The target was an N-acetyltransferase from Gammaproteobacteria.

Target sequence: MSSYTLRFVTFDEIYLAKSWGWLNDVEIKKLTNTPDFTQMQQRAFFDSLPRDDYKVWGMECNDFPIGVVGLKKITSSSAEYFGYIGEKNYWGKGLFTSILDFIRLEAKRLDINLIYLNVCSDNQRAIRAYQREGFIVSTQRDDLIEMTMRVA

Starting minibinder sequence: SWARAIEFAGEVLAEELKDEPGAKEIVEEFARRAAKRLREFGLNTAEEAEKVVKAVVKELMEEYEEDPDIMKYLKIVYKVFMSDVKFEPA

Structure prediction before any mutation:
Amino acid sequence: MSSYTLRFVTFDEIYLAKSWGWLNDVEIKKLTNTPDFTQMQQRAFFDSLPRDDYKVWGMECNDFPIGVVGLKKITSSSAEYFGYIGEKNYWGKGLFTSILDFIRLEAKRLDINLIYLNVCSDNQRAIRAYQREGFIVSTQRDDLIEMTMRVA
Amino acid sequence: SWARAIEFAGEVLAEELKDEPGAKEIVEEFARRAAKRLREFGLNTAEEAEKVVKAVVKELMEEYEEDPDIMKYLKIVYKVFMSDVKFEPA
């Protein structure tokens, strides 16, 4: 069985271009609750980096770009996790532990102690994966579930 | 940085409005003031950028309140740049 090794790299022009395609995929857009957006908005977002309130990385698997992960709404104590695997053939490969290990380390470097996320209530696969990693459900509102995890 | 993002978005919007008398100049002045303020005060969060966009548009609207064409362009500037600073990709 093949080993899946993740690297977390700078979110650069390659990932900007890839993320356009990934986040305009109907299934991924729905699962990530991504609103319609323009190329101008995406360019402004990219040009705004680096920022103190938003950190984002590209994810490589075996030297191939597969997705995006990050922390947004970063404060002195908390941040919101976001992420997706854009390359669908890498879904269901058990990558969540490695992704969240990276995020927990980044949270410690930022001196925050609470990570939260919002996930579509019908995305049961992601919810179960987050629960296995230590997230607990805190709130449910319509189509979204908020989950939280303490870090150190 | 948001200062860099505002400068580039300002160049694009100024070019889009180049055939409107005075529009390019007011867009460029907005971008210059906003970027300068962000850099001078070391501001680089989305919340900080939003406040600077609002403040600079307000200042320019006060300076040009007697000019209905410039006021129209400043409303476009407000809409475009508020949309940009509020966008949070997943």
């Amino acid at each position: 069985m093949s080993s899946y090794t993740l690297r977390f790299v700078t979110f650069d022009e390659i990932y900007l271009a890839k993320s356009w395609g990934w986040l305009n995929d109907v299934e991924i857009k729905k699962l990530t609750n991504t609103p319609d957006f323009t190329q101008m908005q995406q360019r402004a977002f990219f040009d705004s980096l680096p920022r103190d309130d938003y950190k984002v990385w590209g994810m490589e698997c075996n030297d191939f770009p597969i997705g995006v992960v990050g922390l947004k709404k970063i404060t002195s104590s908390s941040a919101e996790y976001f992420g997706y695997i854009g390359e669908k053939n890498y879904w269901g490969k058990g990558l969540f532990t490695s992704i969240l290990d990276f995020i927990r380390l980044e949270a410690k470097r930022l001196d925050i102690n609470l990570i939260y996320l919002n996930v579509c209530s019908d995305n049961q696969r992601a919810i179960r994966a987050y629960q296995r990693e230590g997230f607990i459900v805190s709130t449910q509102r319509d189509d979204l579930i908020e989950m939280t995890m303490r870090v150190a | 940085s948001w200062a860099r993002a505002i400068e580039f978005a300002g160049e694009v919007l100024a070019e889009e409005l180049k055939d409107e008398p005075g529009a390019k100049e007011i867009v460029e002045e907005f971008a210059r003031r906003a970027a300068k303020r962000l850099r001078e005060f070391g501001l680089n969060t989305a919340e900080e950028a939003e406040k600077v966009v609002k403040a600079v548009v307000k200042e320019l609207m006060e300076e040009y309140e007697e000019d209905p064409d410039i006021m129209k362009y400043l409303k476009i500037v407000y809409k475009v740049f508020m949309s940009d600073v509020k966008f949070e990709p997943a």

Every structure and every statement about binding here comes from computation, with no experiment behind it.

The first step changed the binder's glutamate 88 to lysine, and the variant was predicted to bind far worse than the starting design. Glu88, in the loop at the binder's C-terminus, had rested against the target's Lys73 and formed a salt bridge with it. With lysine there, the complex had no reliable modelled arrangement. Reversing the charge probably turned an attraction into a repulsion, especially with the target's Lys72 also nearby. The starting design remained the current lead.

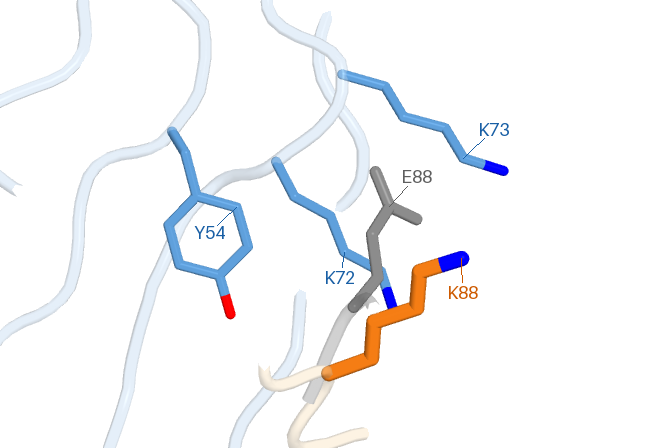
Glutamate 88 to lysine near the target's Tyr54, Lys72 and Lys73, with the old side chain in gray, the new one in orange and target residues in blue. Each close-up shows one of several predicted models, with close polar atoms joined by dashes; the text follows the consensus of the predictions, so the two can differ.

Next came alanine 5 to valine, in the binder's first helix. Predicted binding was far weaker. The methyl group of Ala5 had fitted against Ala44, Asp47 and Ser48 on a target helix, whereas the valine variant could not be placed with confidence. Valine branches immediately beside the backbone, and that extra width may have held the two helices apart.

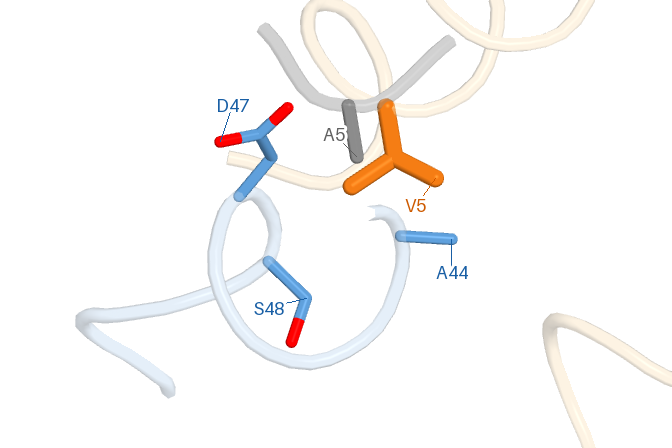
Alanine 5 to valine, with the target's Ala44, Asp47 and Ser48.

Changing the same residue, alanine 5, to glycine gave a design predicted to bind worse than the current lead. Gly5 only grazed the residues that alanine had nestled against. The binder's Phe8 picked up contacts with the target's Met40, Arg43 and Ala44, but packing was lost between binder Asn44 and target Arg51, binder Asp84 and target Ala44, and binder Pro89 and target Tyr54. Removing the methyl group seemed to let the interface shift, and glycine's flexibility may also have loosened the helix. Alanine stayed.

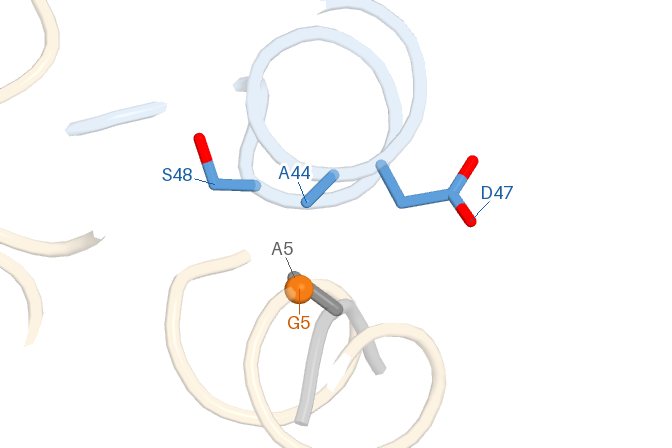
Alanine 5 to glycine, shown beside Ala44, Asp47 and Ser48 of the target.

The following step, phenylalanine 87 to serine in the binder's C-terminal loop, left predicted binding far weaker. The ring of Phe87 had lain against the target's Phe37, Gln41 and Phe45, a patch whose aromatic side chains suit a large nonpolar partner. The serine variant had no dependable binding geometry. A small, polar side chain could cover little of that surface, so the loop had probably lost an anchor.

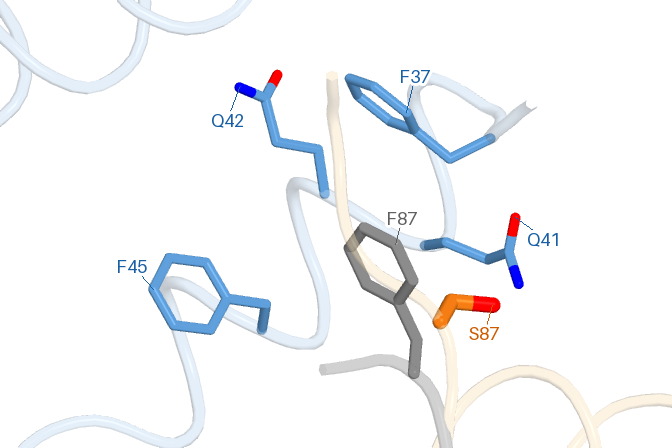
Phenylalanine 87 to serine, laid onto the earlier design's pose, with the target's Phe37, Gln41, Gln42 and Phe45.

With tryptophan 2 changed to leucine, the binder was predicted to bind far worse. Trp2, at the start of the first helix, had leaned on the target's Ser48 and Arg51, and without it the position of the binder became uncertain. An indole ring offers a broad, electron-rich face that pairs well with arginine. Leucine kept the hydrophobic character but not the flat shape or reach, which suggested that hydrophobicity alone was insufficient here.

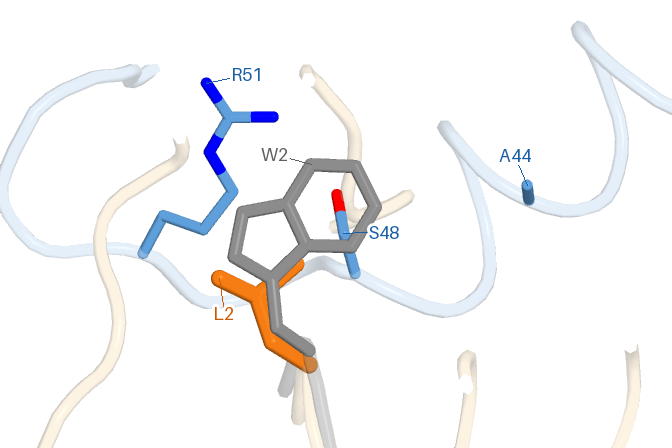
Tryptophan 2 to leucine, superimposed on the earlier design's pose, with the target's Ala44, Ser48 and Arg51.

Another replacement in the binder's tail, glutamate 88 to phenylalanine, made predicted binding far weaker. The ring could not reproduce the salt bridge to the target's Lys73, and no trustworthy complex emerged. Since a neutral side chain had fared poorly as well as a positive one, repulsion could not be the whole explanation. Loss of the negative charge was the likeliest common cause, although the ring's bulk may have added to the problem.

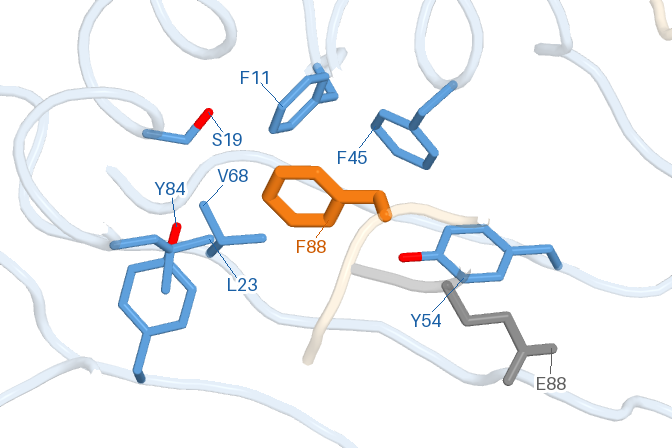
Glutamate 88 to phenylalanine, with the target's Phe11, Ser19, Leu23, Phe45, Tyr54, Val68 and Tyr84.

At the binder's N-terminus, serine 1 to lysine produced a variant predicted to bind far worse. Ser1 had formed backbone-to-backbone hydrogen bonds with the target's Asp47, Ser48 and Leu49, where a target helix gives way to a loop. The lysine variant found no well-defined placement. Lysine has the same backbone groups, so the contacts alone did not explain the result. Its long, charged side chain may have been hard to accommodate so close to the target. The starting design was still the current lead.

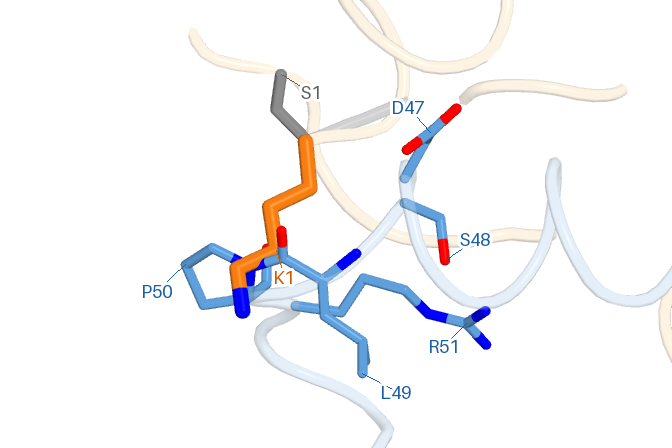
Serine 1 to lysine, placed on the earlier design's pose, with the target's Asp47, Ser48, Leu49, Pro50 and Arg51.

The next step changed phenylalanine 8 to arginine in the binder's first helix, and the design was predicted to bind far better. Phe8 had pressed against the target's Asp47; Arg8 kept that contact and added a salt bridge. Elsewhere, binder Val80 met target Met40, binder Glu88 paired with target Lys72, and binder Ala90 reached target Tyr84, while Pro89 of the binder lost its backbone hydrogen bond to target Tyr54. Arginine is a natural partner for a carboxylate, but these distant changes suggested that removing the rigid ring may itself have let the binder settle differently. This variant became the current lead.

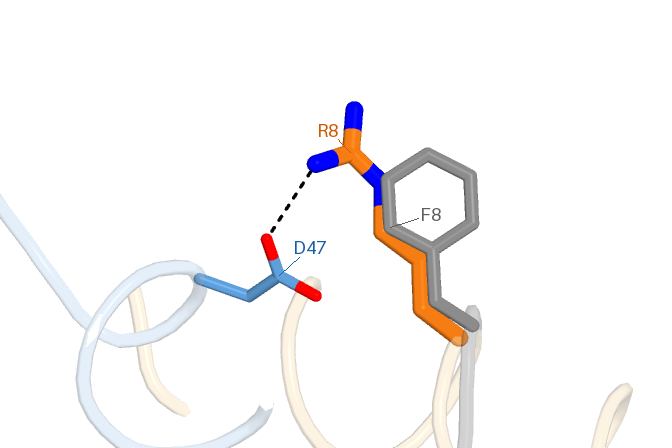
Phenylalanine 8 to arginine, beside the target's Asp47.

Predicted binding was stronger when the binder's alanine 46 was changed to serine. This residue, in the third helix, already made a backbone hydrogen bond to the target's Asp53. Serine preserved it and added a hydrogen bond to the target's Arg51. In the binder's tail, Pro89 regained its bond to target Tyr54, while Glu88 lost its bridge to target Lys72 and approached the like-charged Asp53, and Ala90 left target Tyr84. A hydroxyl suited this polar target loop, but with so much shifting, the gain could not be assigned to one bond. Ser46 joined Arg8 in the current lead.

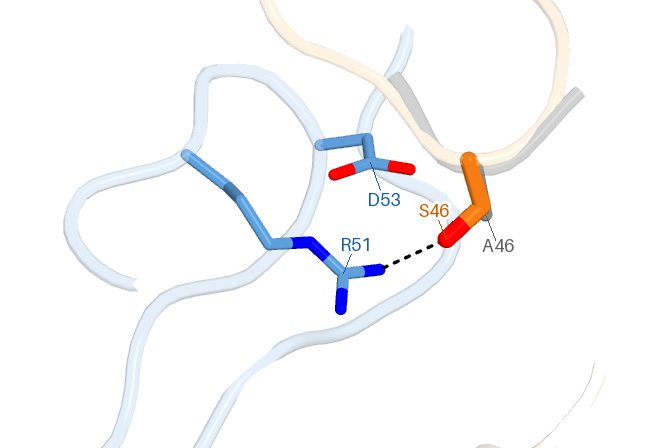
Alanine 46 to serine, with the target's Arg51 and Asp53.

Aspartate 84 to leucine, in the binder's fourth helix, gave a design predicted to bind better than the current lead. Asp84 had touched only the target's Ala44, whereas Leu84 spread across Met40, Gln41 and Ala44. Burying a carboxylate without a charged partner is costly, and leucine probably matched this largely nonpolar surface more closely. The gain came despite the loss of packing between binder Arg4 and target Asp47, and of a hydrogen bond from the side chain of binder Ser83 to target Gln41. The current lead now carried Arg8, Ser46 and Leu84.

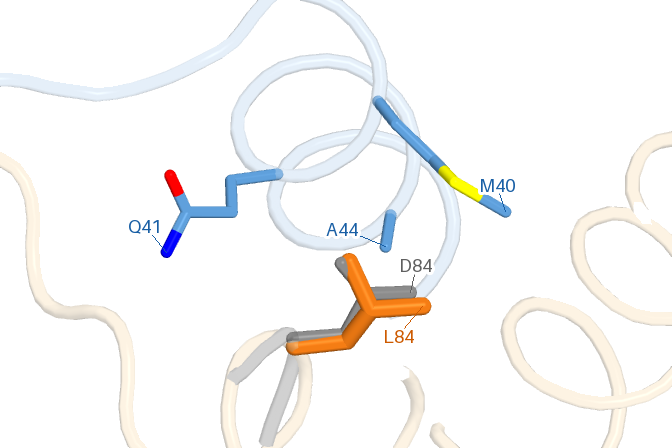
Aspartate 84 to leucine, with the target's Met40, Gln41 and Ala44.

The binder's serine 46 was then changed to leucine, and predicted binding was about the same. The hydrogen bond to the target's Arg51 disappeared, while the backbone bond to its Asp53 survived. The hydroxyl therefore appeared dispensable in this design, and the contacts did not fully explain serine's earlier advantage over alanine. The current lead kept Ser46.

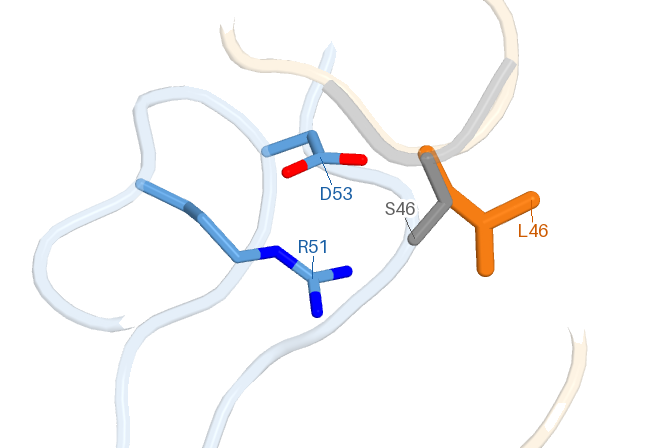
Serine 46 to leucine, near Arg51 and Asp53 of the target.

A variant with the binder's arginine 8 changed to leucine was predicted to bind about as well as the current lead. Leu8 still lay against the target's Asp47 but could form no salt bridge. This argued against charge pairing as the main source of the large gain at this position. Removal of phenylalanine's ring fitted both results better, although leucine was tried in a design that had since acquired other replacements. Arg8 was retained.

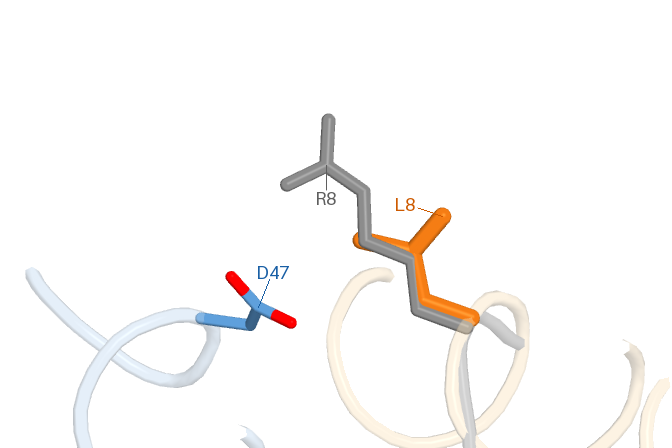
Arginine 8 to leucine, next to the target's Asp47.

Arginine 4 to lysine, in the binder's first helix, left predicted binding essentially unchanged. Both side chains merely brushed the target's Asp47. Exchanging one long, positive residue for another at the rim of the interface presumably altered little, and the current lead stood.

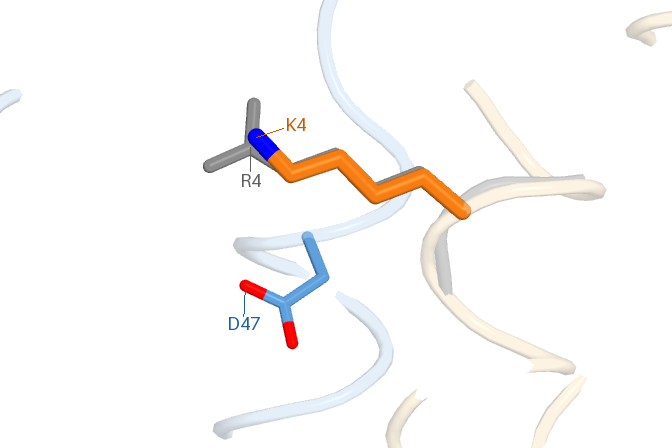
Arginine 4 to lysine, with the target's Asp47.

When the binder's alanine 5 was changed to isoleucine, predicted binding was far weaker. Alanine's close fit against the target's Ala44, Asp47 and Ser48 gave way to a complex that could not be modelled reliably. Isoleucine shares valine's branching and is larger still. Together with the milder setback from glycine, this pointed to a space suited to a single methyl group, and Ala5 was kept.

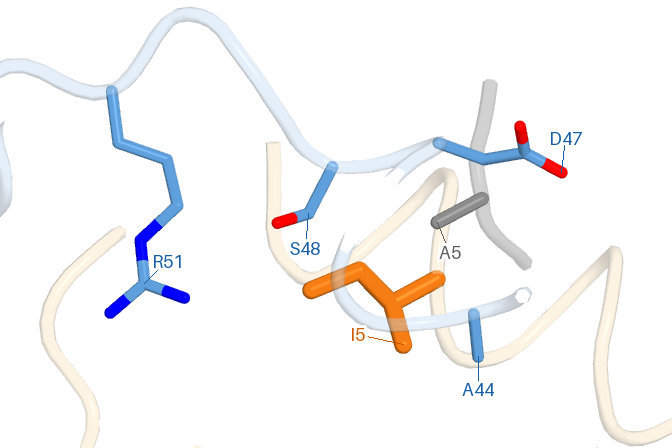
Alanine 5 to isoleucine, with the target's Ala44, Asp47, Ser48 and Arg51.

A step in a binder loop, asparagine 44 to glutamine, made no appreciable difference to predicted binding. Asn44 had hydrogen-bonded to the backbone of the target's Pro50 and rested on Arg51. The longer Gln44 gave up that bond and only skimmed the target's Arg51, Asp52 and Asp53. The original contacts apparently contributed little, perhaps because water could readily substitute for them. The current lead retained asparagine.

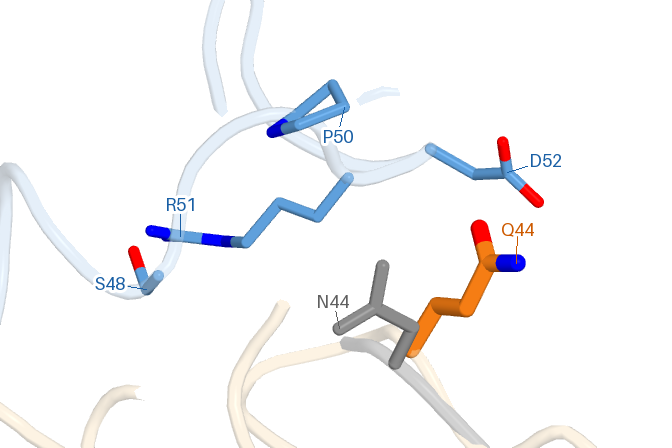
Asparagine 44 to glutamine, with the target's Ser48, Pro50, Arg51 and Asp52.

The best design overall combined phenylalanine 8 to arginine, alanine 46 to serine and aspartate 84 to leucine. It was predicted to bind far better than the starting design, with a confidently modelled interface.

Final minibinder sequence: SWARAIERAGEVLAEELKDEPGAKEIVEEFARRAAKRLREFGLNTSEEAEKVVKAVVKELMEEYEEDPDIMKYLKIVYKVFMSLVKFEPA

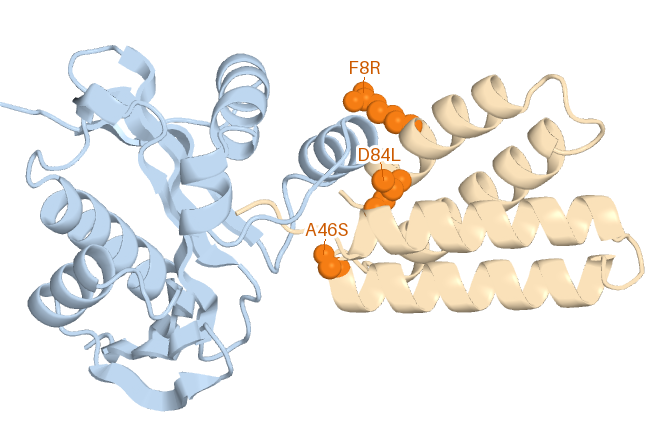
The whole final complex, with the target in pale blue, the binder in pale orange and the side chains that differ from the start as orange spheres.

The predictions favored a binder that gripped the target helix from Met40 to Ser48, and the loops around it, with both ends of its chain. At the N-terminal end, they favored serine at position 1, a broad aromatic tryptophan at position 2 against the target's Ser48 and Arg51, and alanine at position 5 against its Ala44, Asp47 and Ser48. Toward the C-terminus, they favored nonpolar leucine at position 84 over the target's Met40 and Ala44, aromatic phenylalanine at position 87 against its Phe37 and Phe45, and acidic glutamate at position 88, which paired with its Lys72 and Lys73 in the final model.

There was more latitude elsewhere in the binder. Position 8 accepted arginine or leucine, position 46 serine or leucine, position 4 arginine or lysine, and position 44 asparagine or glutamine, so a salt bridge or hydrogen bond in a model did not always signal an important contact. The predictions disfavored lysine at position 1, branched side chains or glycine at position 5, phenylalanine at position 8, alanine at position 46 and aspartate at position 84, along with giving up the aromatic rings at positions 2 and 87 or the negative charge at position 88.